Engineer: The target is a PB1 domain-containing protein from Prunus, possibly just one domain of it. What is the site like?

Analyst: It combines a helical face with neighboring loops and strands, mixing acidic and aromatic side chains. All structures and outcomes here are computed predictions, untested by experiment.

Engineer: The target sequence is MSRLTILISYGGSWVHSTYTNGKTKGVLVPEKITLEELRNKVYDITNLDPNKYEITMKVIYDSTKNAWPVDIVDDDDVKFFITESILSSYKIPLCITLKQRQSNQQATIDFRQLPMSVDPNYLGEEEL

The starting nanobody, numbered sequentially rather than by an antibody scheme, is QVQLVESGGGSVQAGGSLRLSCAASGSISSLVNVGWYRQAPGKQRELVAAIFFRGTAYYADFVKGRFTISRDNAKNTVYLQMNSLKPEDTAVYYCKAKSGAYSGDQPSEKYWGQGTQVTVSS

Here is the predicted structure of the unmutated complex.
Amino acid sequence: MSRLTILISYGGSWVHSTYTNGKTKGVLVPEKITLEELRNKVYDITNLDPNKYEITMKVIYDSTKNAWPVDIVDDDDVKFFITESILSSYKIPLCITLKQRQSNQQATIDFRQLPMSVDPNYLGEEEL
Amino acid sequence: QVQLVESGGGSVQAGGSLRLSCAASGSISSLVNVGWYRQAPGKQRELVAAIFFRGTAYYADFVKGRFTISRDNAKNTVYLQMNSLKPEDTAVYYCKAKSGAYSGDQPSEKYWGQGTQVTVSS
Repeated sequence: MSRLTILISYGGSWVHSTYTNGKTKGVLVPEKITLEELRNKVYDITNLDPNKYEITMKVIYDSTKNAWPVDIVDDDDVKFFITESILSSYKIPLCITLKQRQSNQQATIDFRQLPMSVDPNYLGEEEL
Repeated sequence: QVQLVESGGGSVQAGGSLRLSCAASGSISSLVNVGWYRQAPGKQRELVAAIFFRGTAYYADFVKGRFTISRDNAKNTVYLQMNSLKPEDTAVYYCKAKSGAYSGDQPSEKYWGQGTQVTVSS
């Protein structure tokens, strides 16, 4: 089973196109890791409760000043990230931000924060 | 606003070649996860080939060296050169791309082209 080390940067935040104030940890993952497995790995290394926190995963593939962060939200995105990480001469950090789920008495449902887990048809289909 | 326009489809006999083009209205160098998908009647859409940001390519196993994906950033275009075509390659071919967000706290955008028909007869 082929594995690689990826960098996971967490505890920071985005200022424009720069991820700042994070910690970075090297993590050994399978090359065929799925989105769900990757998300679970992130929760494990950050010691976050998935019922209390939602995570967002982003990467910047180009180190130039015109590069913009890209979401990792499906298995295709993960495959691209893994493959680019194998081929790159430097390790591209997977940058984590989190949002506390509304855990107090009135939880607010914001469907823009988490895509619904539905049919993987990507041609303009969205569910609330 | 990025638009993706596919061209280069058509009809060929088995063993023939076609070159598909995906022209982007925005800068192609800012697009990532650029790839070609295909959908035959009654089948699910499947990834054919992808070109990564640094120019390296991924190919589905069924391609078996017959197709080549490339990008030309000066023309804002991604190409799929299809050689040794088989009737099984008959499908509508779609270009897909993803762009990053201006700010890291904004979601990324996903774009699909309209598709171009490829028909390979025996």

The first round puts leucine in place of the nanobody's Thr56 and arginine in place of its Lys98. What happens?

Analyst: Thr56, in CDR2, grazes target Leu87. Lys98, in CDR3, contacts target Val70, Asp77 and the Asp71 backbone. Predicted affinity rises, making this the current lead. Leu56 packs against Leu87, while Arg98 keeps the Asp77 salt bridge and backbone hydrogen bond. Better hydrophobic contact may help, but neither mutation is isolated.

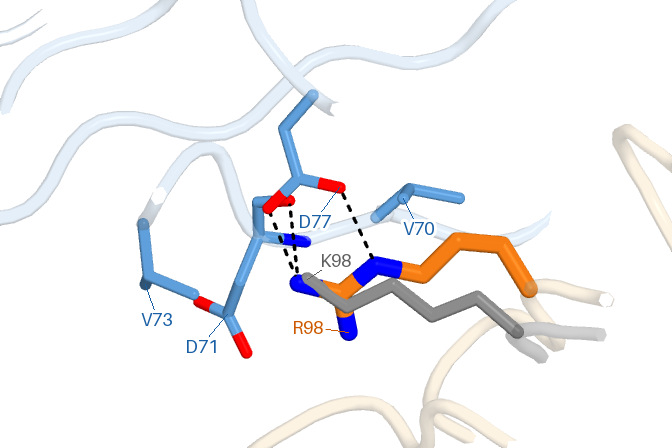
Arginine in place of Lys98 near target Val70, Asp71 and Asp77, with the old side chain gray, the new orange and target residues blue. Here and below, any dashes link polar atoms that lie close in one sampled model; some don't hold up in repeat predictions, and the text doesn't count them.

Engineer: What about asparagine in place of Gly35 and aspartate in place of Phe52?

Analyst: Gly35, in CDR1, brushes target Phe80; Phe52, in CDR2, rests on Phe80, Thr83 and Glu84. The modelled interface deteriorates sharply, with no reliable pose. Aspartate probably sacrifices aromatic packing and repels Glu84, though asparagine could also crowd the site.

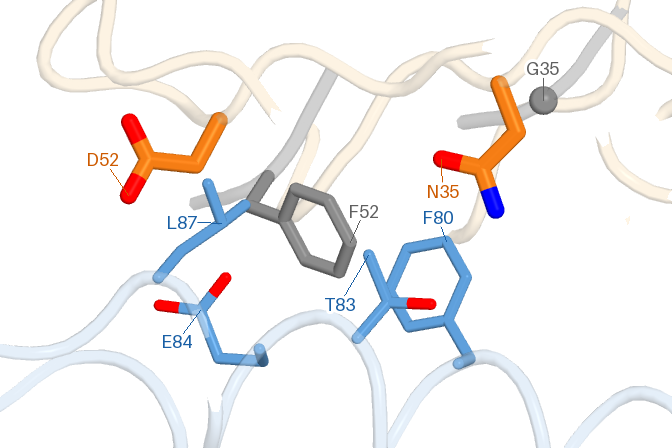
Aspartate in place of Phe52 and asparagine in place of Gly35, by target Phe80, Thr83 and Glu84.

Engineer: And threonine in place of Asp105, with glutamate in place of Gln106?

Analyst: In CDR3, Asp105 skims target Trp14, and Gln106's backbone hydrogen-bonds to target Lys58. The pair is predicted to be beneficial and joins the lead. Both contacts persist, while nanobody Ser103 loses a hydrogen bond to target His16, so contacts don't explain the gain.

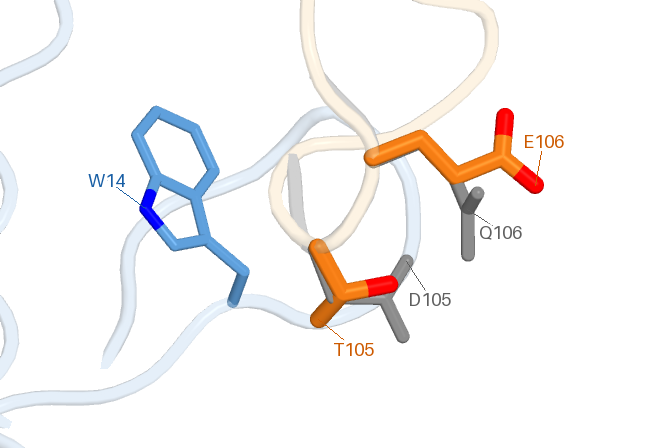
Threonine in place of Asp105 and glutamate in place of Gln106, with target Trp14.

Engineer: How does alanine in place of Asn33 fare?

Analyst: This CDR1 residue lies against target Tyr61 and Phe80. The mutation is predicted to be neutral and is not kept. Alanine still meets Phe80, and nanobody Phe52 picks up Tyr61, suggesting the amide is dispensable.

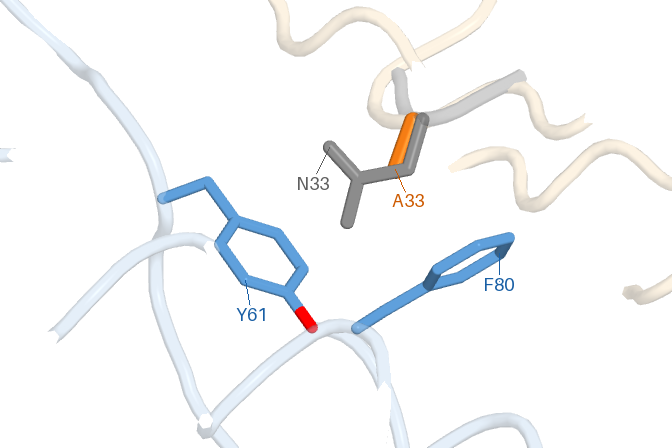
Alanine in place of Asn33, beside target Tyr61 and Phe80.

Engineer: Now take lysine in place of Ala50, glutamine in place of Arg54, serine in place of Ala101 and leucine in place of Ser108.

Analyst: In CDR2, Ala50 touches target Phe80, and Arg54 forms a salt bridge with Glu84 and a hydrogen bond with Ser88. In CDR3, Ala101 pairs backbones with target Pro69, while Ser108 contacts Val70 and hydrogen-bonds to Asp71. Predicted affinity falls steeply, and no dependable pose emerges. Burying lysine or losing serine's hydroxyl could be costly, but the causes can't be separated here.

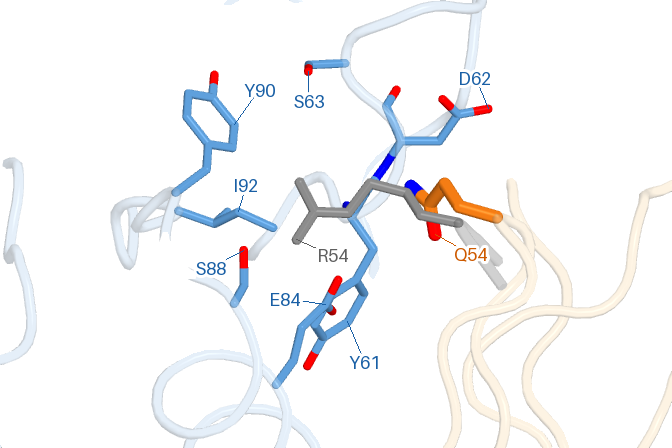
Glutamine in place of Arg54, overlaid on the lead's pose near target Glu84 and Ser88.

Engineer: What of phenylalanine in place of Leu56, methionine in place of Gly100, isoleucine in place of Ser103 and alanine in place of Gly104?

Analyst: Leu56 meets target Leu87 and Ser88. In CDR3, Gly100 grazes target Trp68, Pro69 and Val70, Ser103 leans on His16, and Gly104 bonds to His16's backbone. This variant is predicted to bind more weakly, so the lead stays. Phe56 retains its partners, Met100 packs on Trp68 and Val70, and Ala104 shifts to Trp14, Pro69 and Lys58. Both Ile103 and Ala104 let go of His16, which may outweigh the added packing.

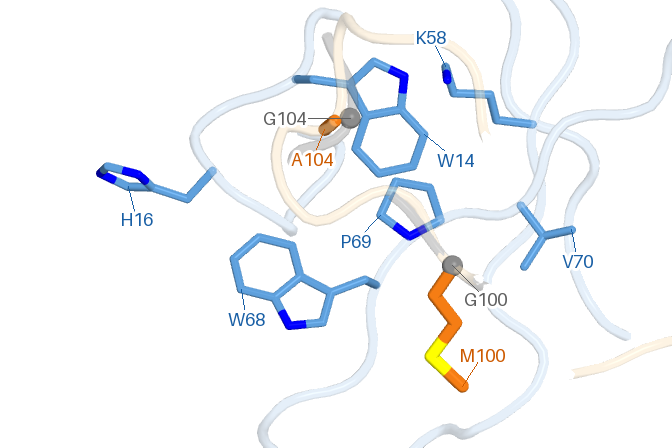
Alanine in place of Gly104 and methionine in place of Gly100, among target Trp14, His16, Trp68 and Val70.

Engineer: Suppose we have phenylalanine in place of Ala50 and threonine in place of Ser103?

Analyst: The old residues contact target Phe80 and His16, respectively. Predicted affinity is essentially unchanged, and the lead stands. Both contacts survive amid gains and losses elsewhere, so position 50 apparently has room for a ring.

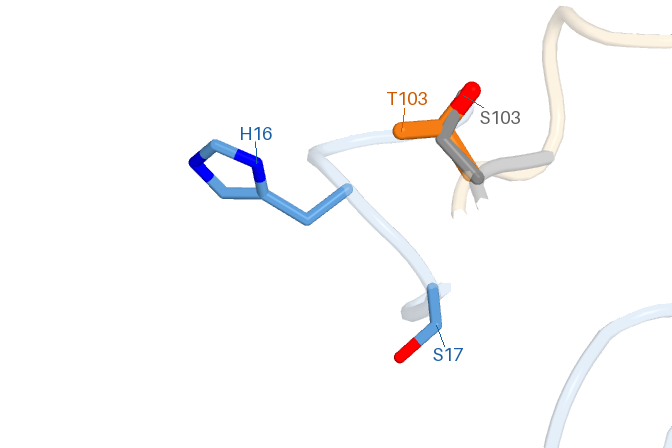
Threonine in place of Ser103, near target His16 and Ser17.

Engineer: What does leucine in place of Ser108 do alone?

Analyst: Ser108 sits against target Val70 and hydrogen-bonds to both the backbone and side chain of Asp71. Leucine is predicted to destabilize the complex severely, leaving no credible pose. It likely brings too much bulk and no hydroxyl to a snug polar spot. That could suffice to explain the fifth round.

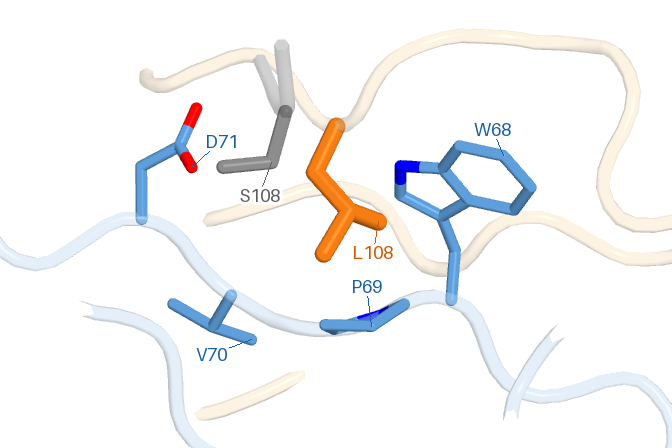
Leucine in place of Ser108, beside target Val70 and Asp71.

Engineer: Consider alanine in place of Asn33, serine in place of Arg54, alanine in place of Tyr102 and arginine in place of Lys110.

Analyst: Asn33 touches target Tyr61 and Phe80, and Arg54 engages Glu84 and Ser88. In CDR3, Tyr102 rests on target Trp68, and Lys110 pairs with Asp74. The modelled interface improves, and all four enter the lead. Ala33 keeps Phe80, Ser54 merely brushes Asp62, and Ala102 skims Ser17 and Trp68. Arg110 holds the Asp74 salt bridge and adds packing on Val73. No single mutation earns the credit, but the Glu84 salt bridge seems expendable.

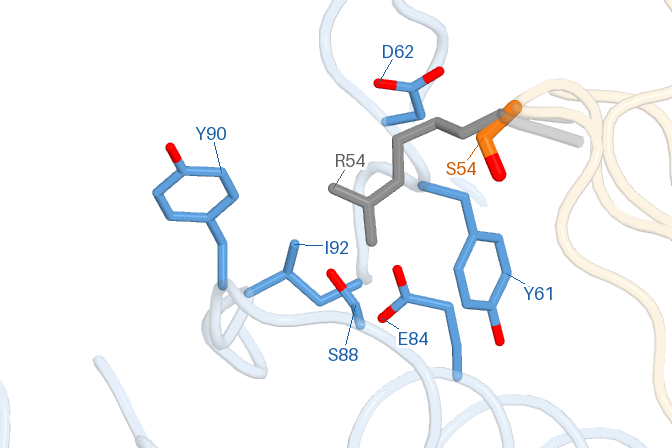
Serine in place of Arg54, near target Asp62, Glu84 and Ser88.

Engineer: How about lysine in place of Arg98 and proline in place of Ala101?

Analyst: Arg98 contacts target Val70, Asp71 and Asp77; Ala101 has its backbone bond to Pro69. The pair is predicted to be strongly deleterious, without a trustworthy pose. Since the starting design accommodates lysine, suspicion falls on proline, which restricts the loop and lacks a backbone hydrogen to donate.

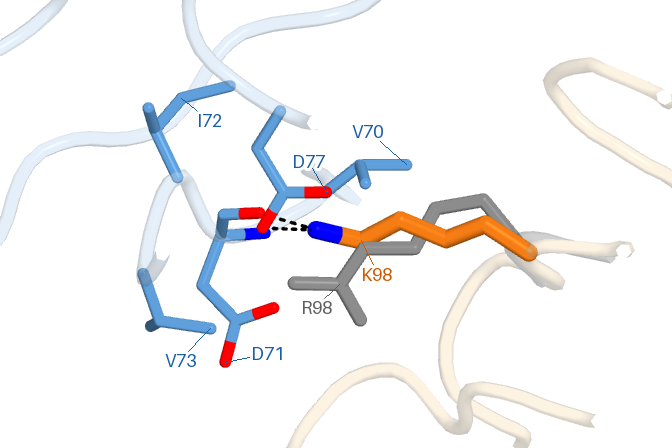
Lysine in place of Arg98, near target Val70, Asp71 and Asp77.

Engineer: And isoleucine in place of Gly35, with phenylalanine in place of Gly104?

Analyst: Gly35 lies just within reach of target Phe80, and Gly104 pairs backbones with His16. Predicted affinity drops drastically, and the pose becomes uncertain. Either glycine may occupy a space too tight for a bulky replacement.

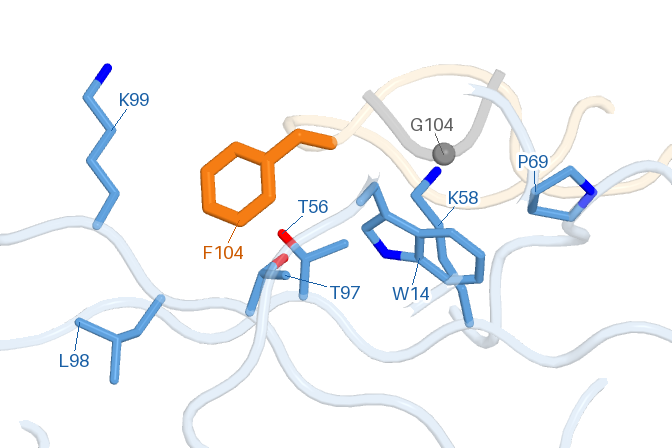
Phenylalanine in place of Gly104, overlaid on the lead's pose near target Trp14, Lys58 and Pro69.

Engineer: What follows from tryptophan in place of Ser103 and serine in place of Thr105?

Analyst: Ser103 contacts target His16, while Thr105 hardly reaches Trp14. The variant is predicted to bind far more weakly, with no convincing placement. Tryptophan's bulk is the likelier cause, though it is not isolated.

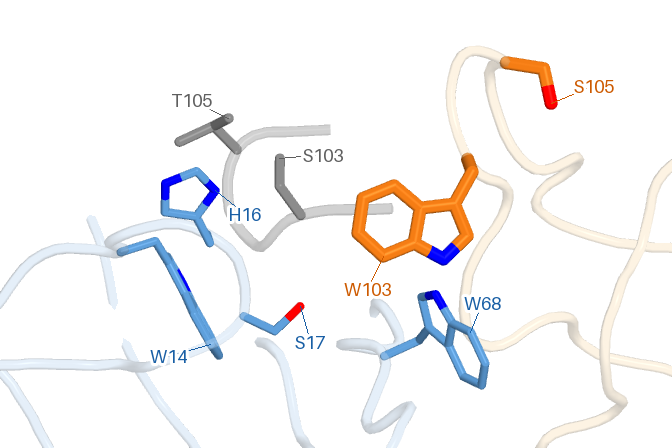
Tryptophan in place of Ser103 and serine in place of Thr105, overlaid on the lead's pose near target Trp14 and His16.

Engineer: Take isoleucine in place of Leu56 and threonine in place of Gly104.

Analyst: Leu56 lies on target Leu87 and Ser88, and Gly104 makes its His16 backbone bond. The modelled interface deteriorates, so neither is kept. Ile56 preserves its contacts. Thr104 packs against Trp14 and His16 but loses the backbone bond, and nanobody Glu106 loses its bond to target Lys58. A side chain at 104 plausibly displaces the loop.

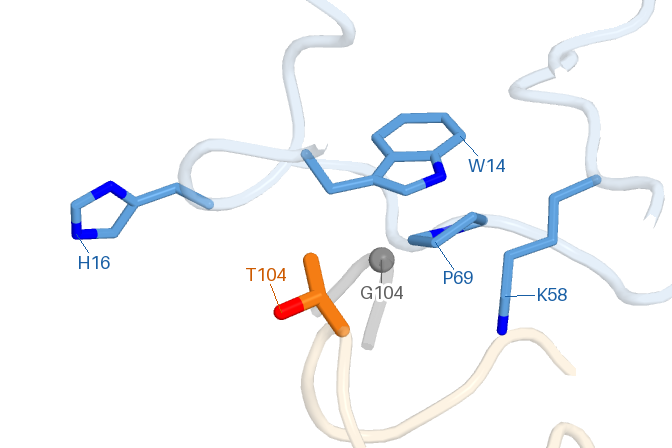
Threonine in place of Gly104, among target Trp14, His16 and Lys58.

Engineer: What about aspartate in place of Ala102?

Analyst: Ala102 only grazes target Ser17 and Trp68. Aspartate is predicted to stabilize the complex and is carried forward. Its own contacts stay marginal, but nanobody Gly104 gains a backbone hydrogen bond to target Lys58, so the benefit may come indirectly through the loop's shape.

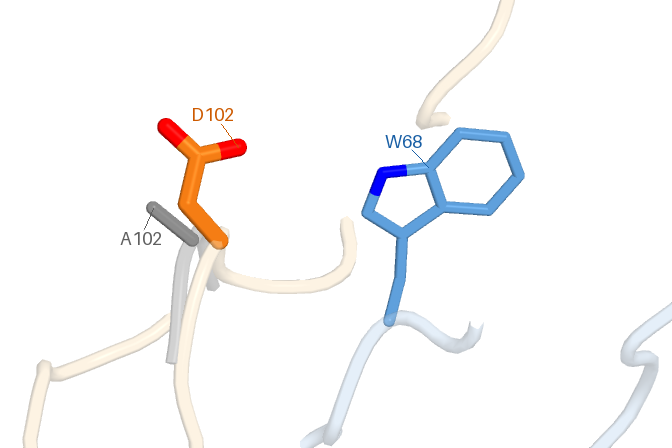
Aspartate in place of Ala102, beside target Trp68.

Engineer: And asparagine in place of Tyr58, with glycine in place of Pro107?

Analyst: Nanobody Tyr58, in CDR2, rests on target Thr83; Pro107, in CDR3, brushes target Lys58 and Asp71. Predicted affinity falls heavily, with no reliable pose, and the lead stays. Lost aromatic packing, a floppier loop or both could be responsible.

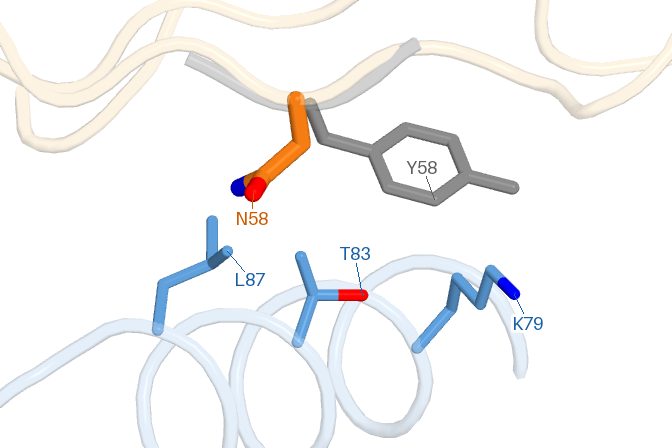
Asparagine in place of Tyr58, overlaid on the lead's pose near target Lys79, Thr83 and Leu87.

Engineer: Which design comes out best?

Analyst: The lead carrying Ala33, Ser54, Leu56, Arg98, Asp102, Thr105, Glu106 and Arg110. It is predicted to bind far more tightly than the start, with moderate confidence in its interface.

Its sequence is QVQLVESGGGSVQAGGSLRLSCAASGSISSLVAVGWYRQAPGKQRELVAAIFFSGLAYYADFVKGRFTISRDNAKNTVYLQMNSLKPEDTAVYYCKARSGADSGTEPSERYWGQGTQVTVSS

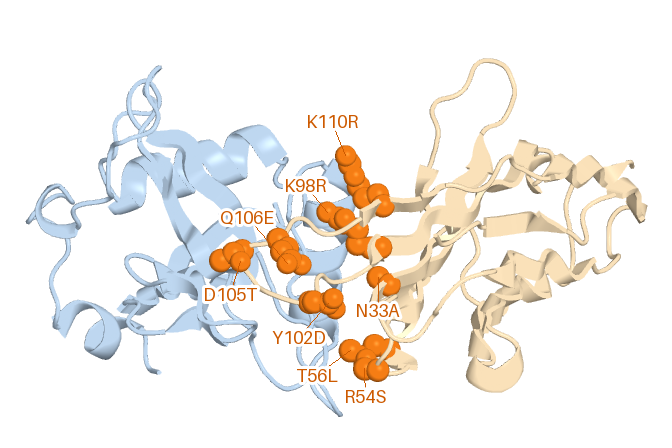
The whole final complex, with the target pale blue, the nanobody pale orange and side chains that differ from the start as orange spheres.

Engineer: So what does this target want from a binder?

Analyst: The predictions favor hydrophobic cover for the target's helical face: nanobody Phe52 on Phe80, Leu56 on Leu87 and Tyr58 on Thr83. They favor positive side chains at nanobody positions 96, 98 and 110, facing target Asp74, Asp76 and Asp77. CDR3 fares best with its hydrogen bonds intact: Ala101 to target Pro69, Gly104 to His16 and Lys58, and small, polar Ser108 to Asp71. Position 103 suits serine or threonine, and 102 prefers aspartate to alanine.

The clearest thing to avoid is leucine at 108. On evidence from combined mutations only, the predictions also disfavor replacing Gly35 or Gly104, putting charge at 52, proline at 101 or bulk at 103, and giving up Tyr58 and Pro107 together.